Mutations in a minibinder against a Pseudomonas DUF6482 family protein

The binder covers a surface of strands and adjoining loops on a DUF6482 family protein from an unclassified Pseudomonas, where hydrophobic side chains lie among polar and charged ones. All structures and binding outcomes here are computed predictions, with no measured affinities behind them.

Target sequence, possibly a single domain: MNKQELFHLAEQGSVDELNLLSLESGIYLLEIRTASHTSMLRNDQDKVMHLRSVEQARLLLEGLPPTPFFLVHASPYNEMCGLDDALQQPLRIPVSLEAWR

Starting 84-residue binder: HEEEEEEELEELAELELEELYEEMEEALAGFGEDAPGAMAHTRAELARLRAMGFSPAQILIVLRIFRRDLYYYYYEERPRRRAQ

Predicted starting complex, target first:
Amino acid sequence: MNKQELFHLAEQGSVDELNLLSLESGIYLLEIRTASHTSMLRNDQDKVMHLRSVEQARLLLEGLPPTPFFLVHASPYNEMCGLDDALQQPLRIPVSLEAWR
Amino acid sequence: HEEEEEEELEELAELELEELYEEMEEALAGFGEDAPGAMAHTRAELARLRAMGFSPAQILIVLRIFRRDLYYYYYEERPRRRAQ
Repeated sequence: MNKQELFHLAEQGSVDELNLLSLESGIYLLEIRTASHTSMLRNDQDKVMHLRSVEQARLLLEGLPPTPFFLVHASPYNEMCGLDDALQQPLRIPVSLEAWR
Repeated sequence: HEEEEEEELEELAELELEELYEEMEEALAGFGEDAPGAMAHTRAELARLRAMGFSPAQILIVLRIFRRDLYYYYYEERPRRRAQ
């Protein structure tokens, strides 16, 4: 879905949560969960939108109704040297939707 | 025993957190910012995570993500915008 569709659904109270997926490359993807469906945020060319920071995501979503917002990091133990990959767990952290800039 | 080991690991994570805060504030000062002011939002957000029961090790992972965001902004995004 695009940004306009996201804002429309959020104003209707139809967005259950937003998950900002942190990728190893330093790119973030926004996952949108509703009661019936899970979608990725897309740009005007219908490509999955690539964000470069949590603050950039907050600025993009400025004016959105209050919605549960999470930072998701799929491989937290990979940043700790010497850990076994079999013990990997996703880290899902509630973060503020409010931009500070 | 197990509690003592856990306390030692959390103490090490706390030391790493403070080192990381110092690194980020030093970097911000080098970029010409008011480092404590620029870090205030980040410190408040991480303090909220502590109040929710997240461990120092989990918070360290989050702060490392924020460090990556900080370096992207100052080394890549801001110079690109100023060149336009």

Each mutant is made from and compared with the baseline, the best design so far. Mutations always refer to the binder.

1. The E45Y/L49A mutant is predicted to bind far worse than the baseline. In binder helix 2, Glu45 forms a salt bridge with target Arg58, and Leu49 rests against target Ile93. Tyrosine removes the charge and alanine shortens the hydrophobic contact. Either could matter, but the mutant cannot be placed reliably on the target.

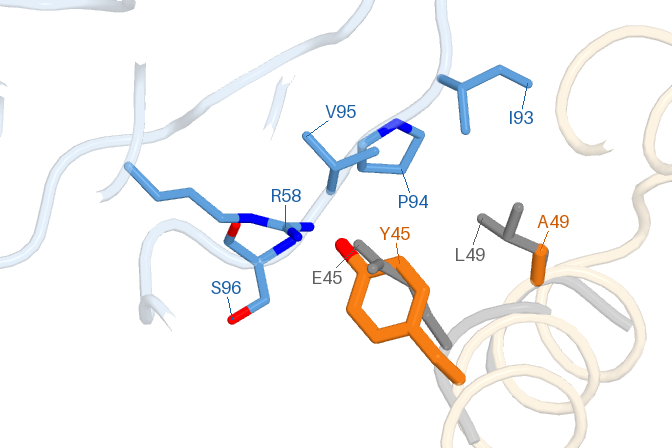
E45Y and L49A overlaid on the earlier pose near target Arg58 and Ile93, with old side chains gray, new ones orange and target residues blue. These views use one predicted model apiece and draw its polar contacts as dashes; the discussion ignores those that don't recur across predictions.

2. For A57L and I61T, predicted binding improves, and both are carried forward. In helix 3, the smaller Thr61 keeps isoleucine's contact with target Leu91 but loses target Pro76, while position 57 makes no consistent contact either way. Binder Ala38, Leu70 and Tyr73 newly reach target Trp100, so the benefit may be indirect.

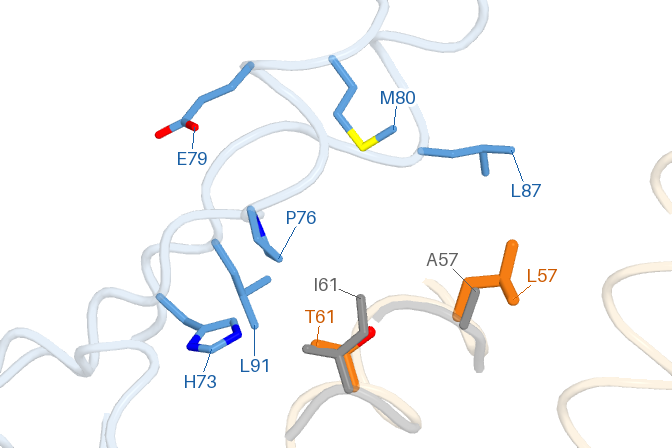
I61T and A57L near target His73, Pro76 and Leu91.

3. With H41D and R68Q, predicted binding is far weaker than the baseline's, and no reliable pose emerges. Binder His41 lies against target Trp100 and hydrogen-bonds to the target Glu98 backbone, while binder Arg68 bonds to target Ser22 and Tyr28. Aspartate is a poor partner for an aromatic face, and glutamine lacks arginine's reach.

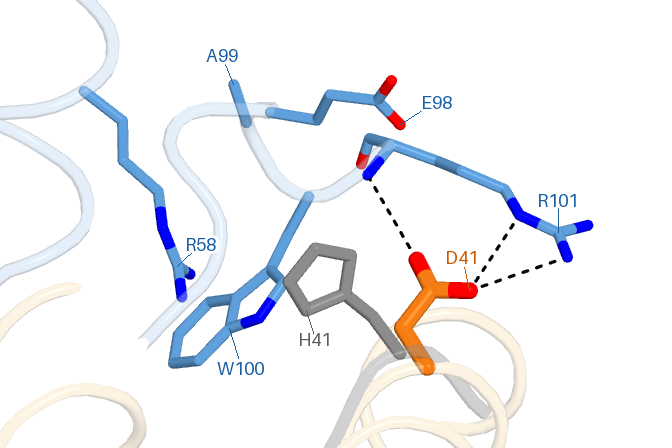
H41D near target Glu98 and Trp100.

4. The I65L/Y72H mutant is expected to bind about as well as the baseline and is not adopted. Both mutations in helix 3 preserve their contacts. Leu65, like isoleucine, meets target Leu71 and His73, and His72 stays against target Arg52, adding a hydrogen bond without evident net benefit.

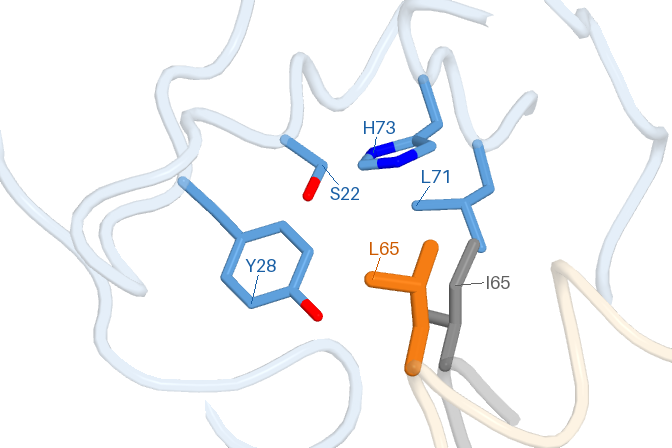
I65L near target Tyr28, Leu71 and His73.

5. For E6L, G37R, F54Y and F66Y, predicted binding improves, and all four enter the baseline. Leu6 brings binder helix 1 against target Tyr77, and Arg37 bonds to the backbone of target Trp100, which glycine only grazed. Loop residue Tyr54 retains phenylalanine's contacts with target Ile93 and Pro94. Tyr66 firms up a marginal contact with target Val54 and bonds to target Arg58. The individual contributions cannot be separated.

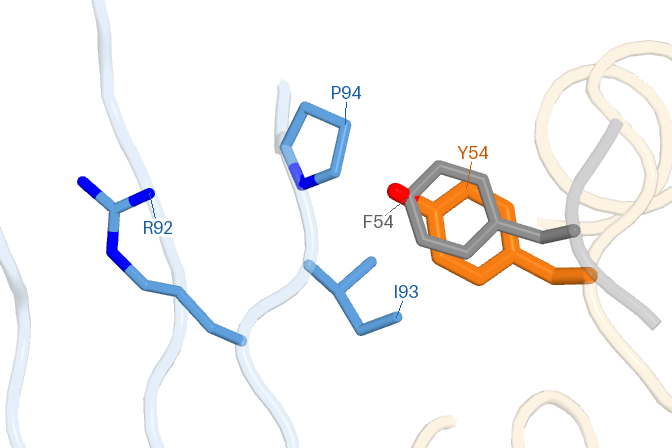
F54Y near target Arg92, Ile93 and Pro94.

6. With R37T, R68F, L70I and E77K, predicted binding is far weaker than the baseline's. Phe68 cannot supply arginine's hydrogen bonds to target Ser22, Tyr28 and the Leu23 backbone, and the short Thr37 loses the bond to target Trp100. These are plausible causes, since Ile70 still touches that tryptophan and binder position 77 had little contact to lose.

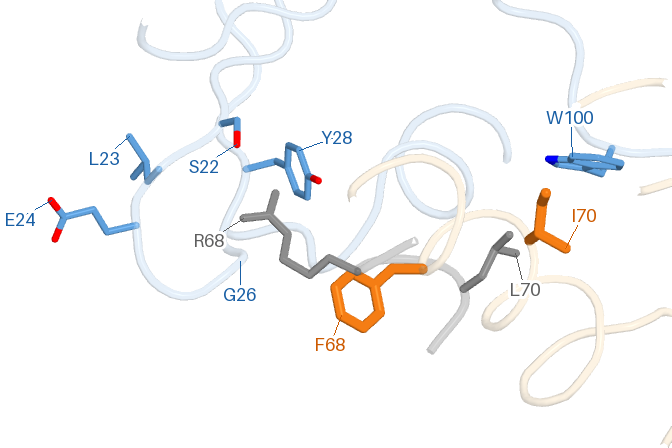
R68F and L70I near target Ser22, Tyr28 and Trp100.

7. The mutant carrying E45R, Y54W, D69F and Y74L is a far worse predicted binder than the baseline, with no dependable placement. Binder Asp69 hydrogen-bonds to target Tyr28 and the Val54 backbone, which a phenylalanine side chain cannot do. Arg45 would also face like-charged target Arg58, while Trp54 enlarges the ring beside target Ile93 and Leu74 removes one beside target Trp100.

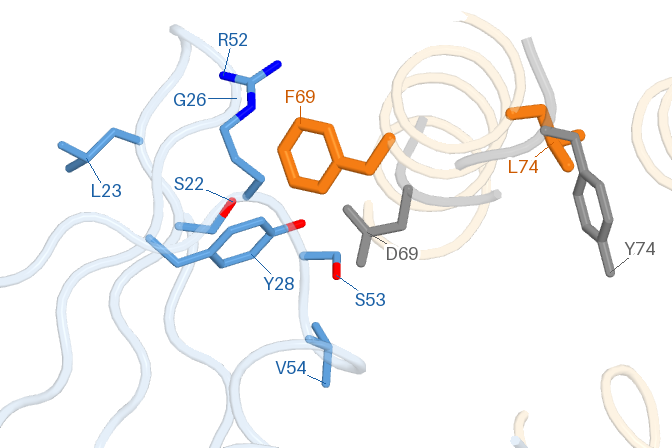
D69F and Y74L overlaid on the earlier pose, with target Tyr28, Ser53 and Val54.

8. For D69L and Y72W, predicted binding falls far below the baseline, and the pose is again uncertain. Leucine resembles aspartate in shape but cannot accept its hydrogen bonds, suggesting that binder position 69 needs a polar group. The bulkier Trp72 beside target Arg52 may also contribute.

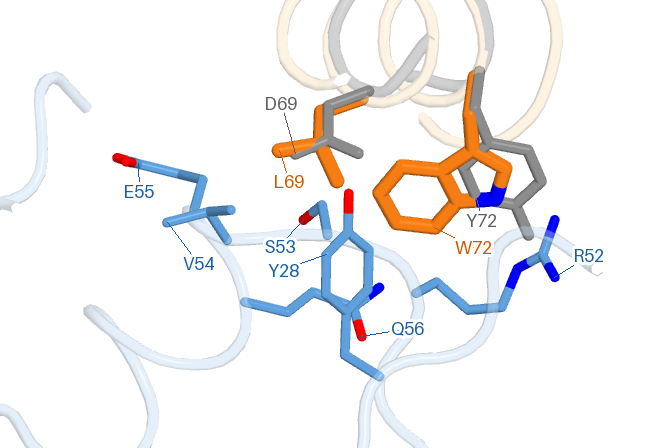
D69L and Y72W overlaid on the earlier pose near target Tyr28, Arg52 and Val54.

9. With L57I and V62G, predicted binding is far weaker than the baseline's, and the binder finds no settled position. In the baseline, Leu57 now touches target Tyr77, and Val62 touches target Ile93. Glycine removes the latter side chain and may loosen helix 3, while isoleucine moves the branch at position 57 closer to the backbone.

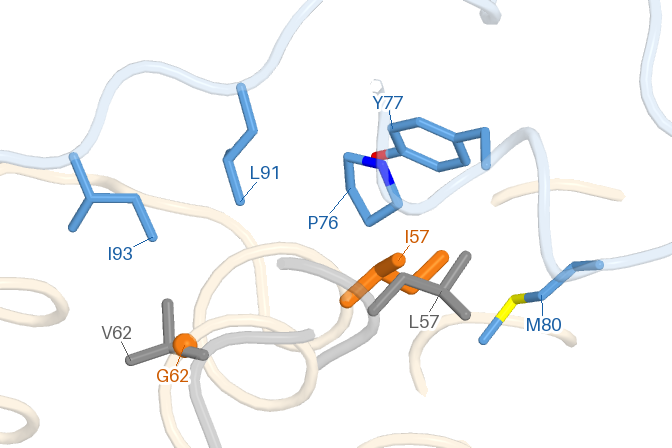
L57I and V62G near target Tyr77 and Ile93.

10. The H41R/V62Y mutant is expected to match the baseline roughly and is not retained. Arg41 stays against target Trp100 and bonds to its backbone instead of that of Glu98. Tyr62 keeps target Ile93 and also reaches target Leu71, so a larger residue fits here. Losses elsewhere, including binder Glu45's salt bridge, may offset the gains.

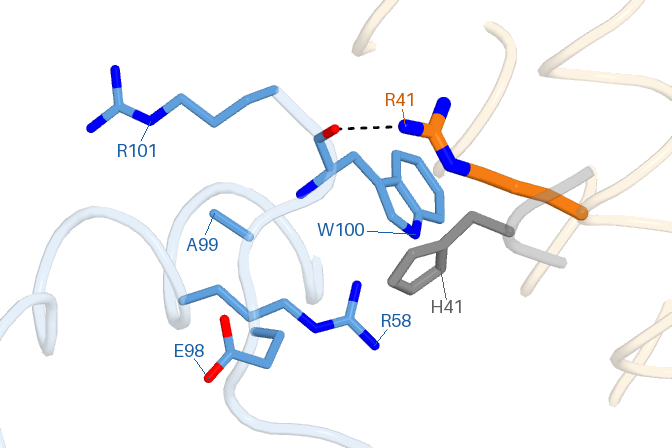
H41R near target Glu98 and Trp100.

11. For A38F, Q58S, R68N and Y72E, predicted binding drops far below the baseline. Phe38 and Ser58 preserve contacts with target Trp100 and Leu91, respectively. Asn68, though polar, loses arginine's hydrogen bonds, probably because it is too short. Glu72 only brushes target Arg52 despite their opposite charges, and a new salt bridge from binder Glu76 to that arginine does not compensate.

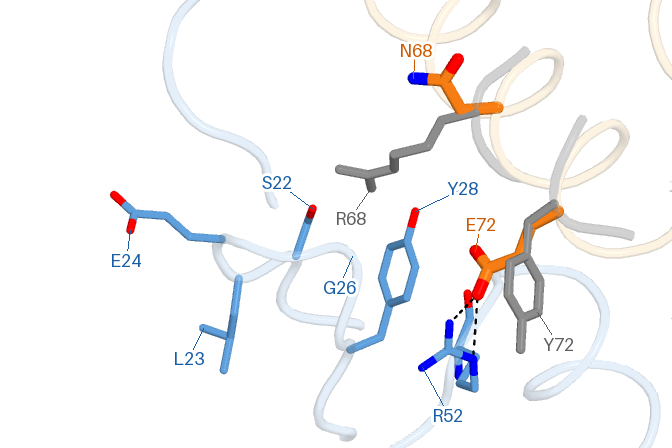
R68N and Y72E near target Ser22, Tyr28 and Arg52.

12. With D34E, E45R, R68G and R81L, predicted binding is far weaker than the baseline's, and no trustworthy pose results. Gly68 removes the side chain that bonds to target Ser22 and Tyr28, and Arg45 reverses the charge facing target Arg58. Both seem likelier causes than lengthening binder Asp34 beside target Trp100 or replacing binder Arg81, which has no regular contact.

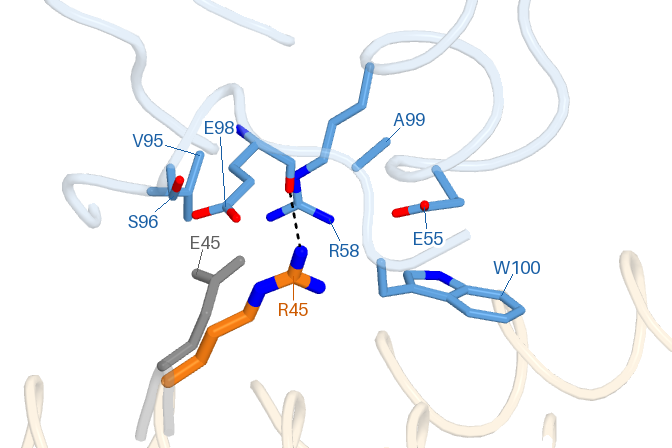
E45R near target Arg58, Val95 and Ser96.

13. The R37Y/L57I mutant is predicted to bind far worse than the baseline. Tyr37 trades arginine's backbone bond for contact with target Trp100 and a hydrogen bond to target Glu98. Ile57 loses target Tyr77 and only grazes Pro76, and binder Tyr73 leaves target Trp100 and Arg101. Both L57I mutants fare badly, hinting that branching matters, although neither isolates it.

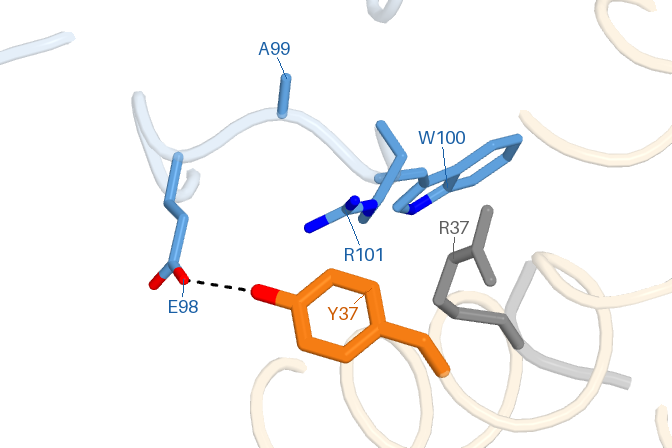
R37Y near target Glu98 and Trp100.

14. For E18L, H41F, L70A and Y74F, predicted binding is far below the baseline. Phe41 remains against target Trp100 but loses histidine's bond to the target Glu98 backbone. Ala70 and Phe74 both lose contact with the tryptophan, and thinner coverage of that ring may explain the decline. Binder position 18 stays outside the interface.

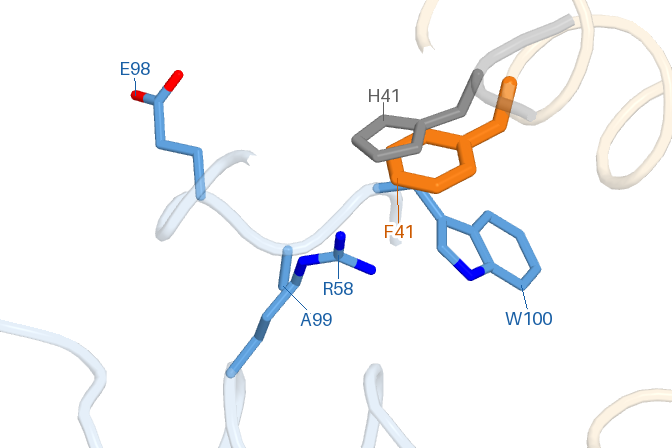
H41F near target Glu98 and Trp100.

15. With Y21H and D34E, predicted binding is stronger than the baseline's, and both are kept. Neither new residue touches the target consistently, and position 34 gives up target Trp100, so local contacts do not explain the gain. Elsewhere, binder Tyr54 trades target Pro94 for Leu91 and a bond to the Arg92 backbone, and binder Thr61 reaches target His73. Binder Glu45's salt bridge and His41's backbone bond disappear.

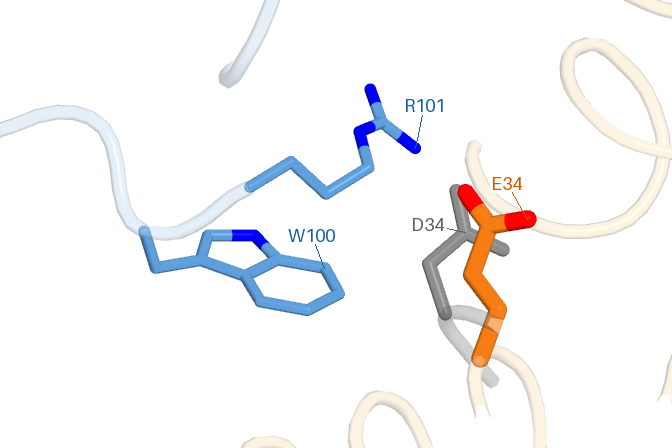
D34E near target Trp100 and Arg101.

16. The M52F/L57W mutant is a worse predicted binder than the baseline. Phe52 keeps methionine's contact with target Pro94, but Trp57 meets target Met80 in place of Pro76 and Tyr77. Binder Glu10 also loses its bond to target Tyr77, suggesting that the large ring displaces this loop contact. Binder Glu45's salt bridge returns without rescuing the mutant.

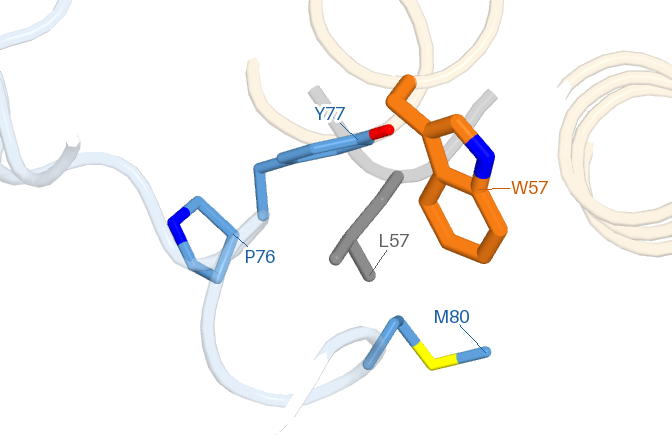
L57W near target Pro76, Tyr77 and Met80.

The best design is mutant 15, which carries E6L, Y21H, D34E, G37R, F54Y, A57L, I61T and F66Y. It has a confidently modelled interface and is predicted to bind far better than the starting design.

Final sequence: HEEEELEELEELAELELEELHEEMEEALAGFGEEAPRAMAHTRAELARLRAMGYSPLQILTVLRIYRRDLYYYYYEERPRRRAQ

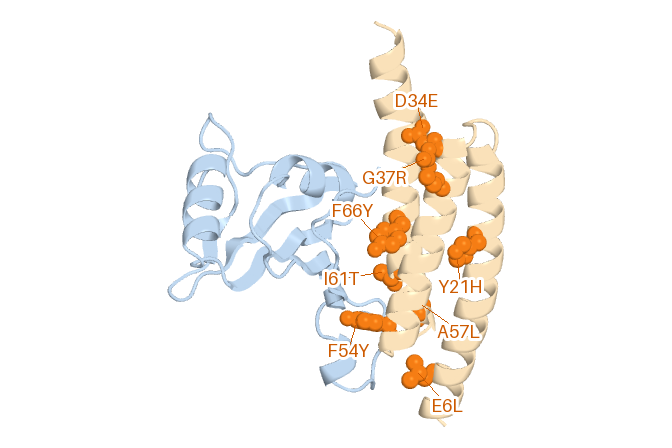
The final complex, with the target pale blue, the binder pale orange and side chains that differ from the start as orange spheres.

The predictions favor binder Arg68 and Asp69 as hydrogen-bonding partners for the site around target Ser22, Tyr28 and the Val54 backbone. Every mutant replacing either fares far worse, though always with other mutations present. They also favor hydrophobic coverage of target Leu71, Leu91, Ile93 and Pro94 by binder Leu49, Met52, Tyr54, Val62 and Ile65, with the smaller Thr61 alongside. Leucine appears tolerated at 65 and tyrosine at 62.

Binder Leu6, Glu10 and Leu57 engage target Tyr77, with leucine favored over isoleucine or tryptophan at 57. Histidine or arginine at binder position 41 suits target Trp100, and tyrosine or histidine at 72 suits target Arg52. The models argue against shortening Arg68, making position 69 hydrophobic, stripping the side chains at 49, 62 or 70, or replacing Arg37 with threonine or tyrosine. Arginine and tyrosine at binder position 45 also appear only in poorly predicted binders, although Glu45's salt bridge itself seems dispensable.